User: The target is an endonuclease from Gammaproteobacteria: MNWSVYIIIASDHSLYTGITTDICRRWKQHSDGKGGARYFRGRKPTWLAYFEPGHDRSTASRREAEIKKWPKQKKQALLQSDSNQVSQLNGLLPTAT

The starting minibinder is: SEERMREESTPEEAKAFQKEMMAYLEKVNLKKGYSKKEAKQYAKRFGEMSDTANRLKLSGKDQKALRAALKALNNFMVKVLLSQ

The predicted pose of the binder on its target:
């Protein structure tokens, strides 16, 4: 299906893991504070660092749960790995502030 | 900007942008260290390049080079933002 797993670097240098069918809409929700995750009540999303498309709802949920259990260093290694397809977001990359 | 909101770039514009972006990213990737001031300047420049790339539609042959440049951009931004 059209589900994707993503990781956002937040303003406090933490890593937020989520899933979505529309990364541009989800980024806007997190950035605007309207419909976004509670995680961004005291933090701002600063950079979309990870994108893993090609999931359905079920596989995306399992992958999200798996990544959330990882220590930060393991999440950081994932950002550098070949599984990261953030480069496929031609024209959709958010601009860092 | 208004003049840069065309539906398509010309082949010359797309090629010139790709060449400039790749040269800049190569320079940044070869750098072994950077100050917080340099990191801020690089992040601003990469943001501008990302906005420009949003307007450009590249051929399939050129998309591989763009993908590599965008991966390098992400590696740089991750280093900048997670190094504090």

Advisor: All structures and effects on binding here are a prediction model's presumably reasonable guesses, not measurements.

User: The first step combines Q18E and E20K in binder helix 1, K36E in helix 2 and A72D in helix 3. None of the old residues steadily touches the target. What happens?

Advisor: The modelled interface improves, and this becomes the baseline. Only E36 gains a contact, a hydrogen bond to target H13. The binder also shifts, bringing its K40 against target A96 and T97 and its A43 against W47. That bond may help, but no single swap can take the credit.

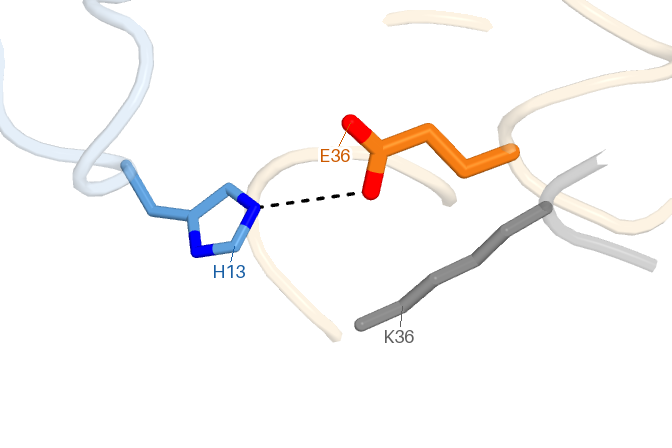
K36E beside target H13, with the old side chain gray, the new one orange and target residues blue. Throughout, dashed lines are the polar contacts of just the one model drawn; a bond that most other predictions lack is treated as absent in the text.

User: What about E36D, shortening the helix 2 residue bonded to target H13?

Advisor: The modelled interface deteriorates sharply, so E36 stays. Aspartate only grazes H13, and binder K40 leaves target A96 and T97. The charge is the same, which suggests that glutamate's reach matters in this pose.

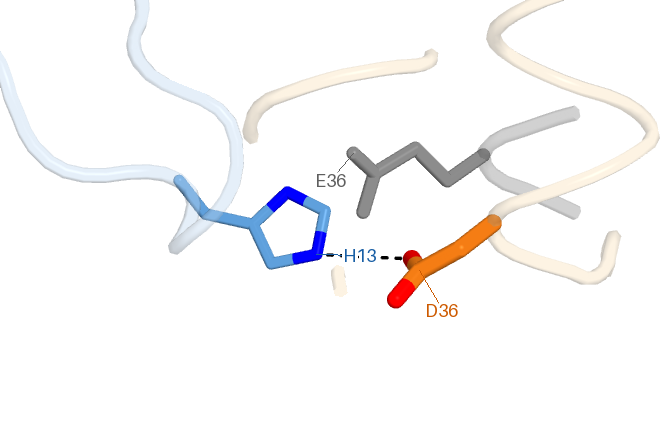
E36D with target H13.

User: Binder L82, in helix 3, rests against target I9, H13, L15 and Q76. How does L82A fare?

Advisor: The modelled interface deteriorates, and leucine is kept. Alanine reaches only I9. Although binder K71 gains a salt bridge to target D82, a methyl group is probably too small to cover this partly hydrophobic patch.

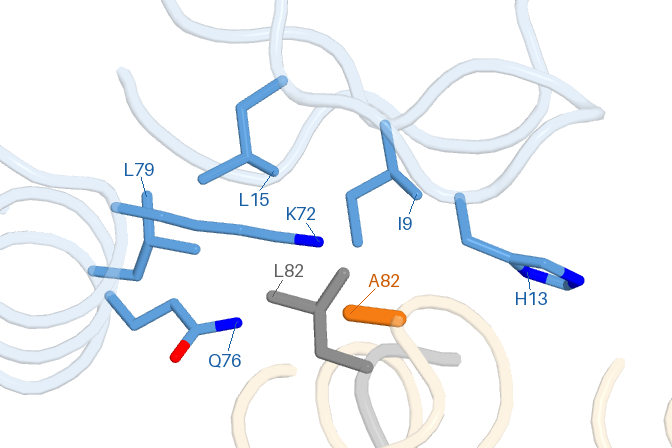
L82A among target I9, H13, L15 and Q76.

User: N74, in binder helix 3, hydrogen-bonds to target W47 and the A49 backbone, and packs against A49 and V86. What does N74F do?

Advisor: It brings a large deterioration in the modelled interface and is dropped. The binder can no longer be placed with confidence. Phenylalanine is bulkier and its ring cannot replace the amide's hydrogen bonds, either of which could be responsible.

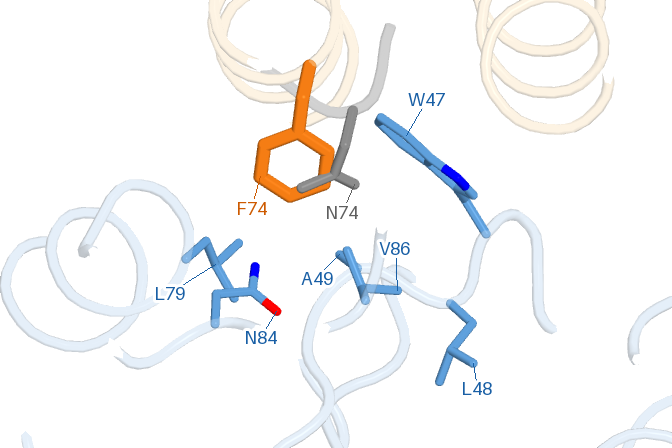
N74F near target W47, A49 and V86.

User: In binder helix 2, S50 hydrogen-bonds to the backbone of target G91. What comes of S50D?

Advisor: The modelled interface improves, and D50 joins the baseline. Aspartate also bonds to the G91 backbone. Meanwhile binder R67 gains hydrogen bonds to the backbone of target S87 and L89 and packs against Q88, while binder Q63 and L70 lose target N90. The benefit may come from this local rearrangement.

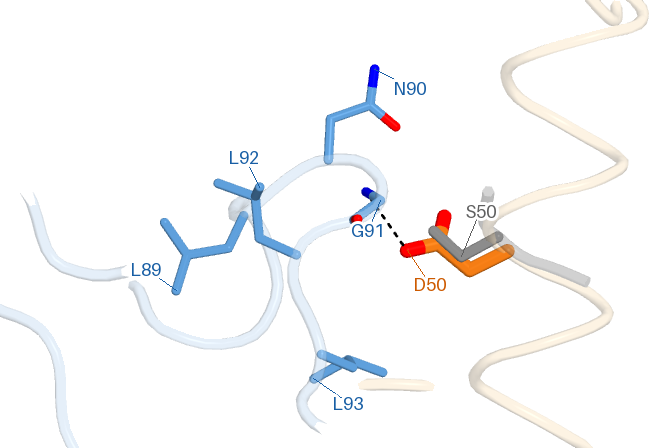
S50D beside target G91 and its neighbors.

User: And N74I, replacing the helix 3 asparagine bonded to target W47 and A49?

Advisor: Here the modelled interface deteriorates severely, leaving the baseline as it is. No reliable pose emerges. Isoleucine is much nearer asparagine's size than phenylalanine is, so the missing polar group looks like the shared problem.

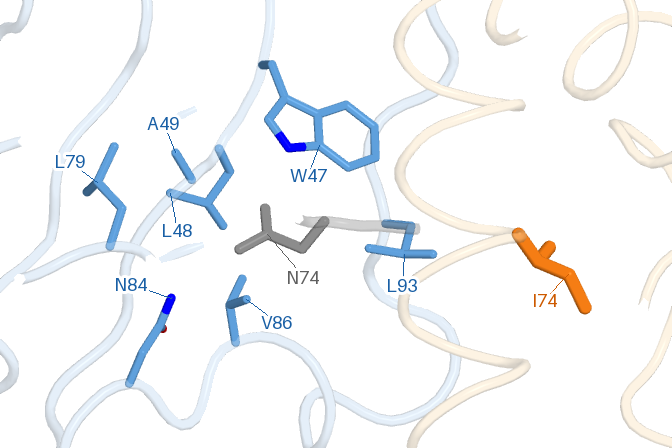
N74I laid onto the earlier pose, near target W47, A49 and V86.

User: Binder R67, in helix 3, now bonds to the backbone of target S87 and L89 and leans on Q88. What about R67Y?

Advisor: Arginine stays, because the modelled interface deteriorates greatly. Tyrosine packs against target Q88 and N90 but forms no hydrogen bonds there. This stretch seems to prefer a partner that can engage its polar groups.

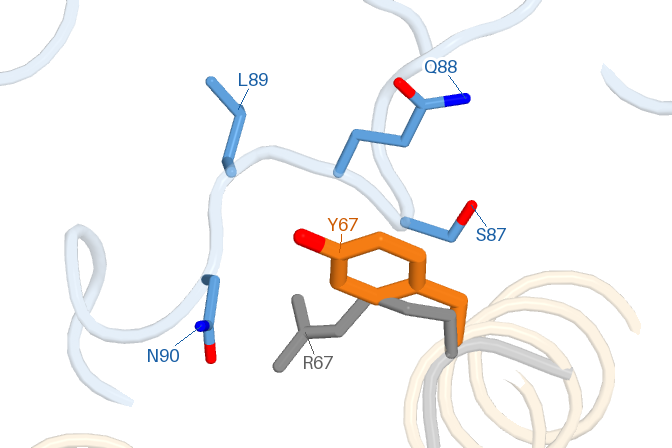
R67Y beside target S87, Q88, L89 and N90.

User: M77 lies against target W47 from binder helix 3. How does M77P turn out?

Advisor: The modelled interface deteriorates drastically, with no trustworthy pose, and the swap is discarded. Proline lacks the backbone NH that a helix needs, so it probably distorts the segment carrying binder N74, L81 and L82. That says little about methionine's own contribution.

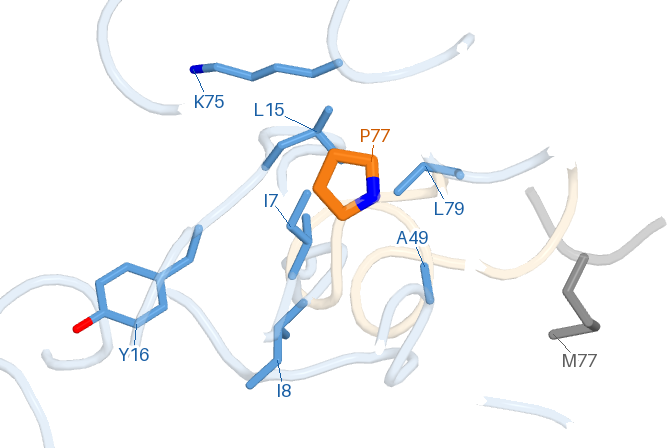
M77P laid onto the earlier pose, near target L15, A49 and L79.

User: L58, in binder helix 2, has no lasting target contact. What does L58E do?

Advisor: It improves the modelled interface and enters the baseline. E58 has no steady contact either, but the pose shifts. Near the binder's N-terminus, M5 now packs against target C24 and L92, and R6 against G91. Binder D50 loses its bond to G91, R67 its bond to S87, and A43 its contact with W47. The contacts do not explain how the swap causes this.

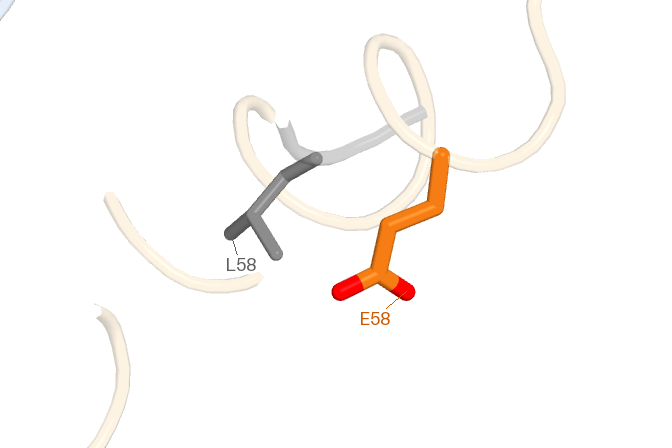
L58E, with no target residue close enough to be drawn.

User: E2, in the binder's N-terminal loop, only brushes target D32 and A96. What about E2L?

Advisor: The modelled interface is essentially unchanged, so E2 remains. Leucine packs against target F51 and L89, while binder F17 loses target T95. A new hydrophobic contact on a probably flexible end need not bring a net gain.

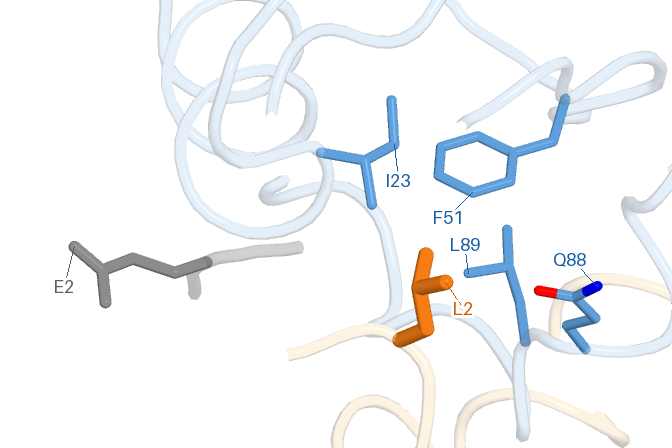
E2L near target F51 and L89.

User: In this baseline, binder R67 in helix 3 just packs against target S87. How does R67H compare?

Advisor: The modelled interface holds level, and R67 is retained. Histidine hydrogen-bonds to target Q88 and N90 and packs against Q88, while binder M5 loses target L92 and R6 loses G91. Its polar bonds may explain why it is tolerated where tyrosine is not, though the two are compared with different baselines.

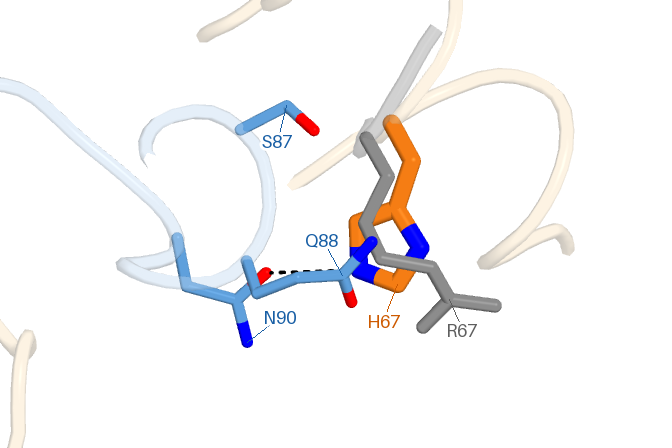
R67H beside target S87, Q88 and N90.

User: What if binder E2, with its faint contacts to target D32 and A96, gets the swap E2Y?

Advisor: There is no real change in the modelled interface, and the baseline stands. Tyrosine merely skims target T95 and A96. With acidic, aliphatic and aromatic residues faring alike, this loop position appears permissive.

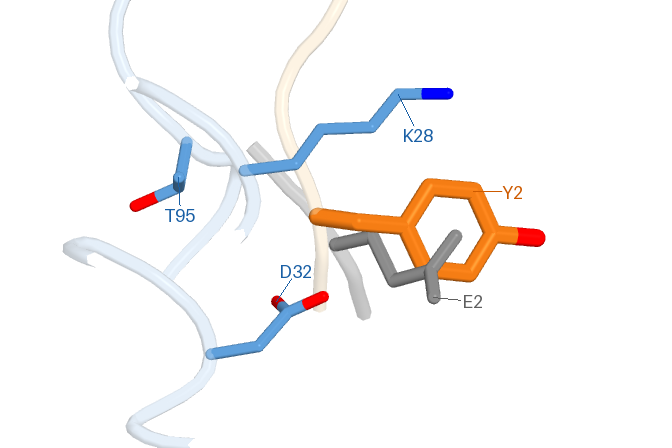
E2Y near target K28, D32 and T95.

User: S1, at the tip of that binder loop, holds no steady target contact. And S1Q?

Advisor: The modelled interface stays about the same, so serine remains. Glutamine finds no stable partner either, probably because the chain end is mobile. Binder R67 picks up target Q88 without evident benefit.

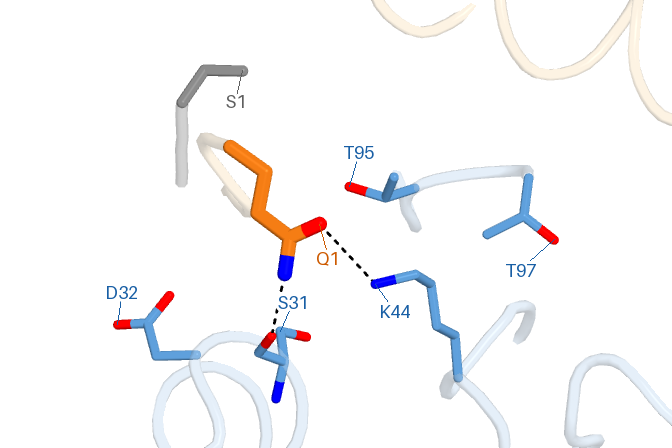
S1Q near target S31, D32, T95 and T97.

User: This step combines E7I, F17M, V28F and N74E. The binder's loop residue E7 grazes target N90 and G91. In helix 1, F17 packs against target W47, P94 and T95, and V28 against H13. N74, in helix 3, bonds to target W47 and A49. What is the result?

Advisor: The modelled interface deteriorates substantially, and none of the swaps is kept. I7 packs against target L89 and N90, and F28 still meets H13, but M17 only skims L93 and T95. E74 keeps the W47 bond and V86 contact while losing A49. Glutamate lacks asparagine's side-chain hydrogen-bond donor, and methionine lacks the aromatic ring. Both are plausible causes, but this step cannot separate the swaps.

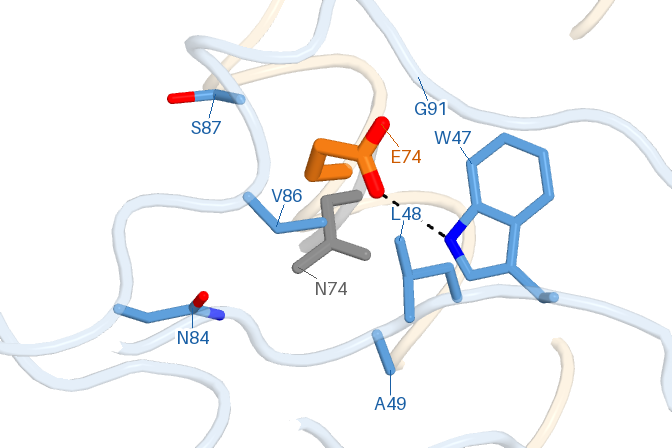
N74E among target W47, A49 and V86.

User: A16, in binder helix 1, makes no steady contact with the target. What does A16M give?

Advisor: It leaves the modelled interface much as before and is not adopted. Methionine gains no lasting contact, and binder R6 loses target G91. The extra bulk seems to have nothing to pack against.

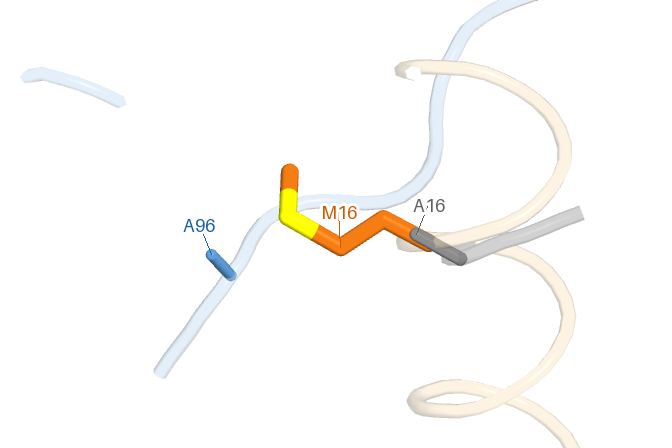
A16M near target A96.

User: Now take R4L, R6K, Q63E and D72E together. In the binder's loop, R4 bonds through its backbone to target T95, while R6 does so to L93 and packs against G91 and L93. In helix 3, Q63 grazes target N90 and D72 has no steady partner. What follows?

Advisor: The modelled interface neither improves nor deteriorates appreciably, so the baseline is kept. L4 and K6 have no steady contacts, E63 still grazes target N90, and E72 remains unengaged. The loop's bonds may be dispensable, although the swaps could be offsetting one another.

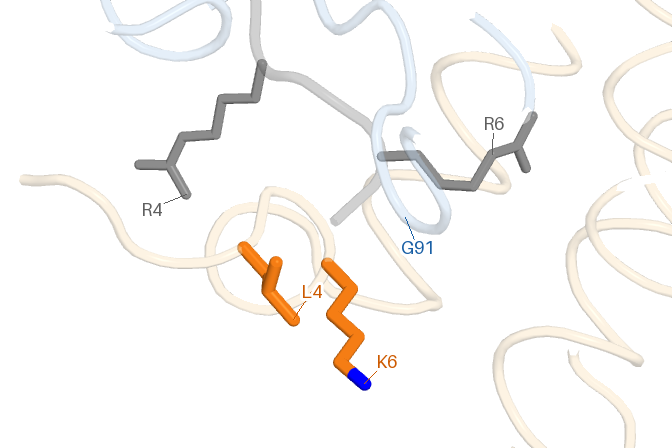
R6K and R4L near target G91.

User: Which design is best overall?

Advisor: The one carrying Q18E, E20K, K36E, S50D, L58E and A72D. Its modelled interface is confidently placed and greatly improved over the start: SEERMREESTPEEAKAFEKKMMAYLEKVNLKKGYSEKEAKQYAKRFGEMDDTANRLKESGKDQKALRAALKDLNNFMVKVLLSQ

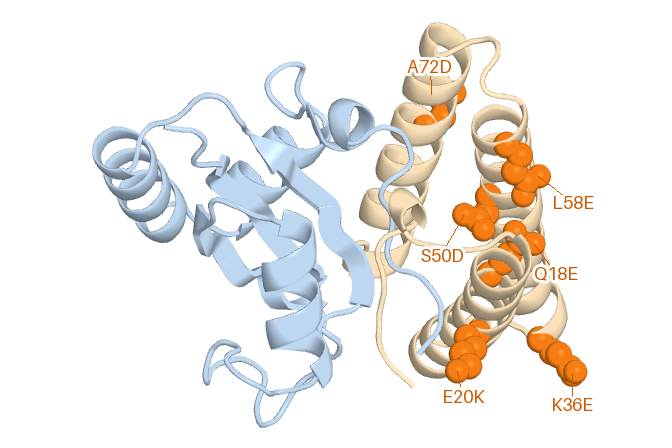
The final complex, with the target pale blue, the binder pale orange and side chains that differ from the start as orange spheres.

User: What does this target want from a binder?

Advisor: The predictions favor an intact helix 3 and mostly hydrophobic cover for target W47, supplied by binder L73, M77 and L81 along with F17 and F46. They favor asparagine at binder position 74, bonding to target W47 and the A49 backbone, and a leucine-sized hydrophobic residue at 82, against target I9, L15 and Q76. Binder V78 on target L79, and L70 on S87, extend this surface, though neither is tested by a swap. At binder position 67, arginine or histidine suits the polar stretch from target S87 to N90.

In helix 2, the predictions prefer glutamate to aspartate at 36, aspartate at 50 and glutamate at 58, even though none holds a steady target contact in the final pose. Binder positions 1, 2 and 16 tolerate the swaps tried. The changes to avoid, by these predictions, are a nonpolar residue at 74, proline at 77, tyrosine at 67, and shortening the side chain at 36 or 82.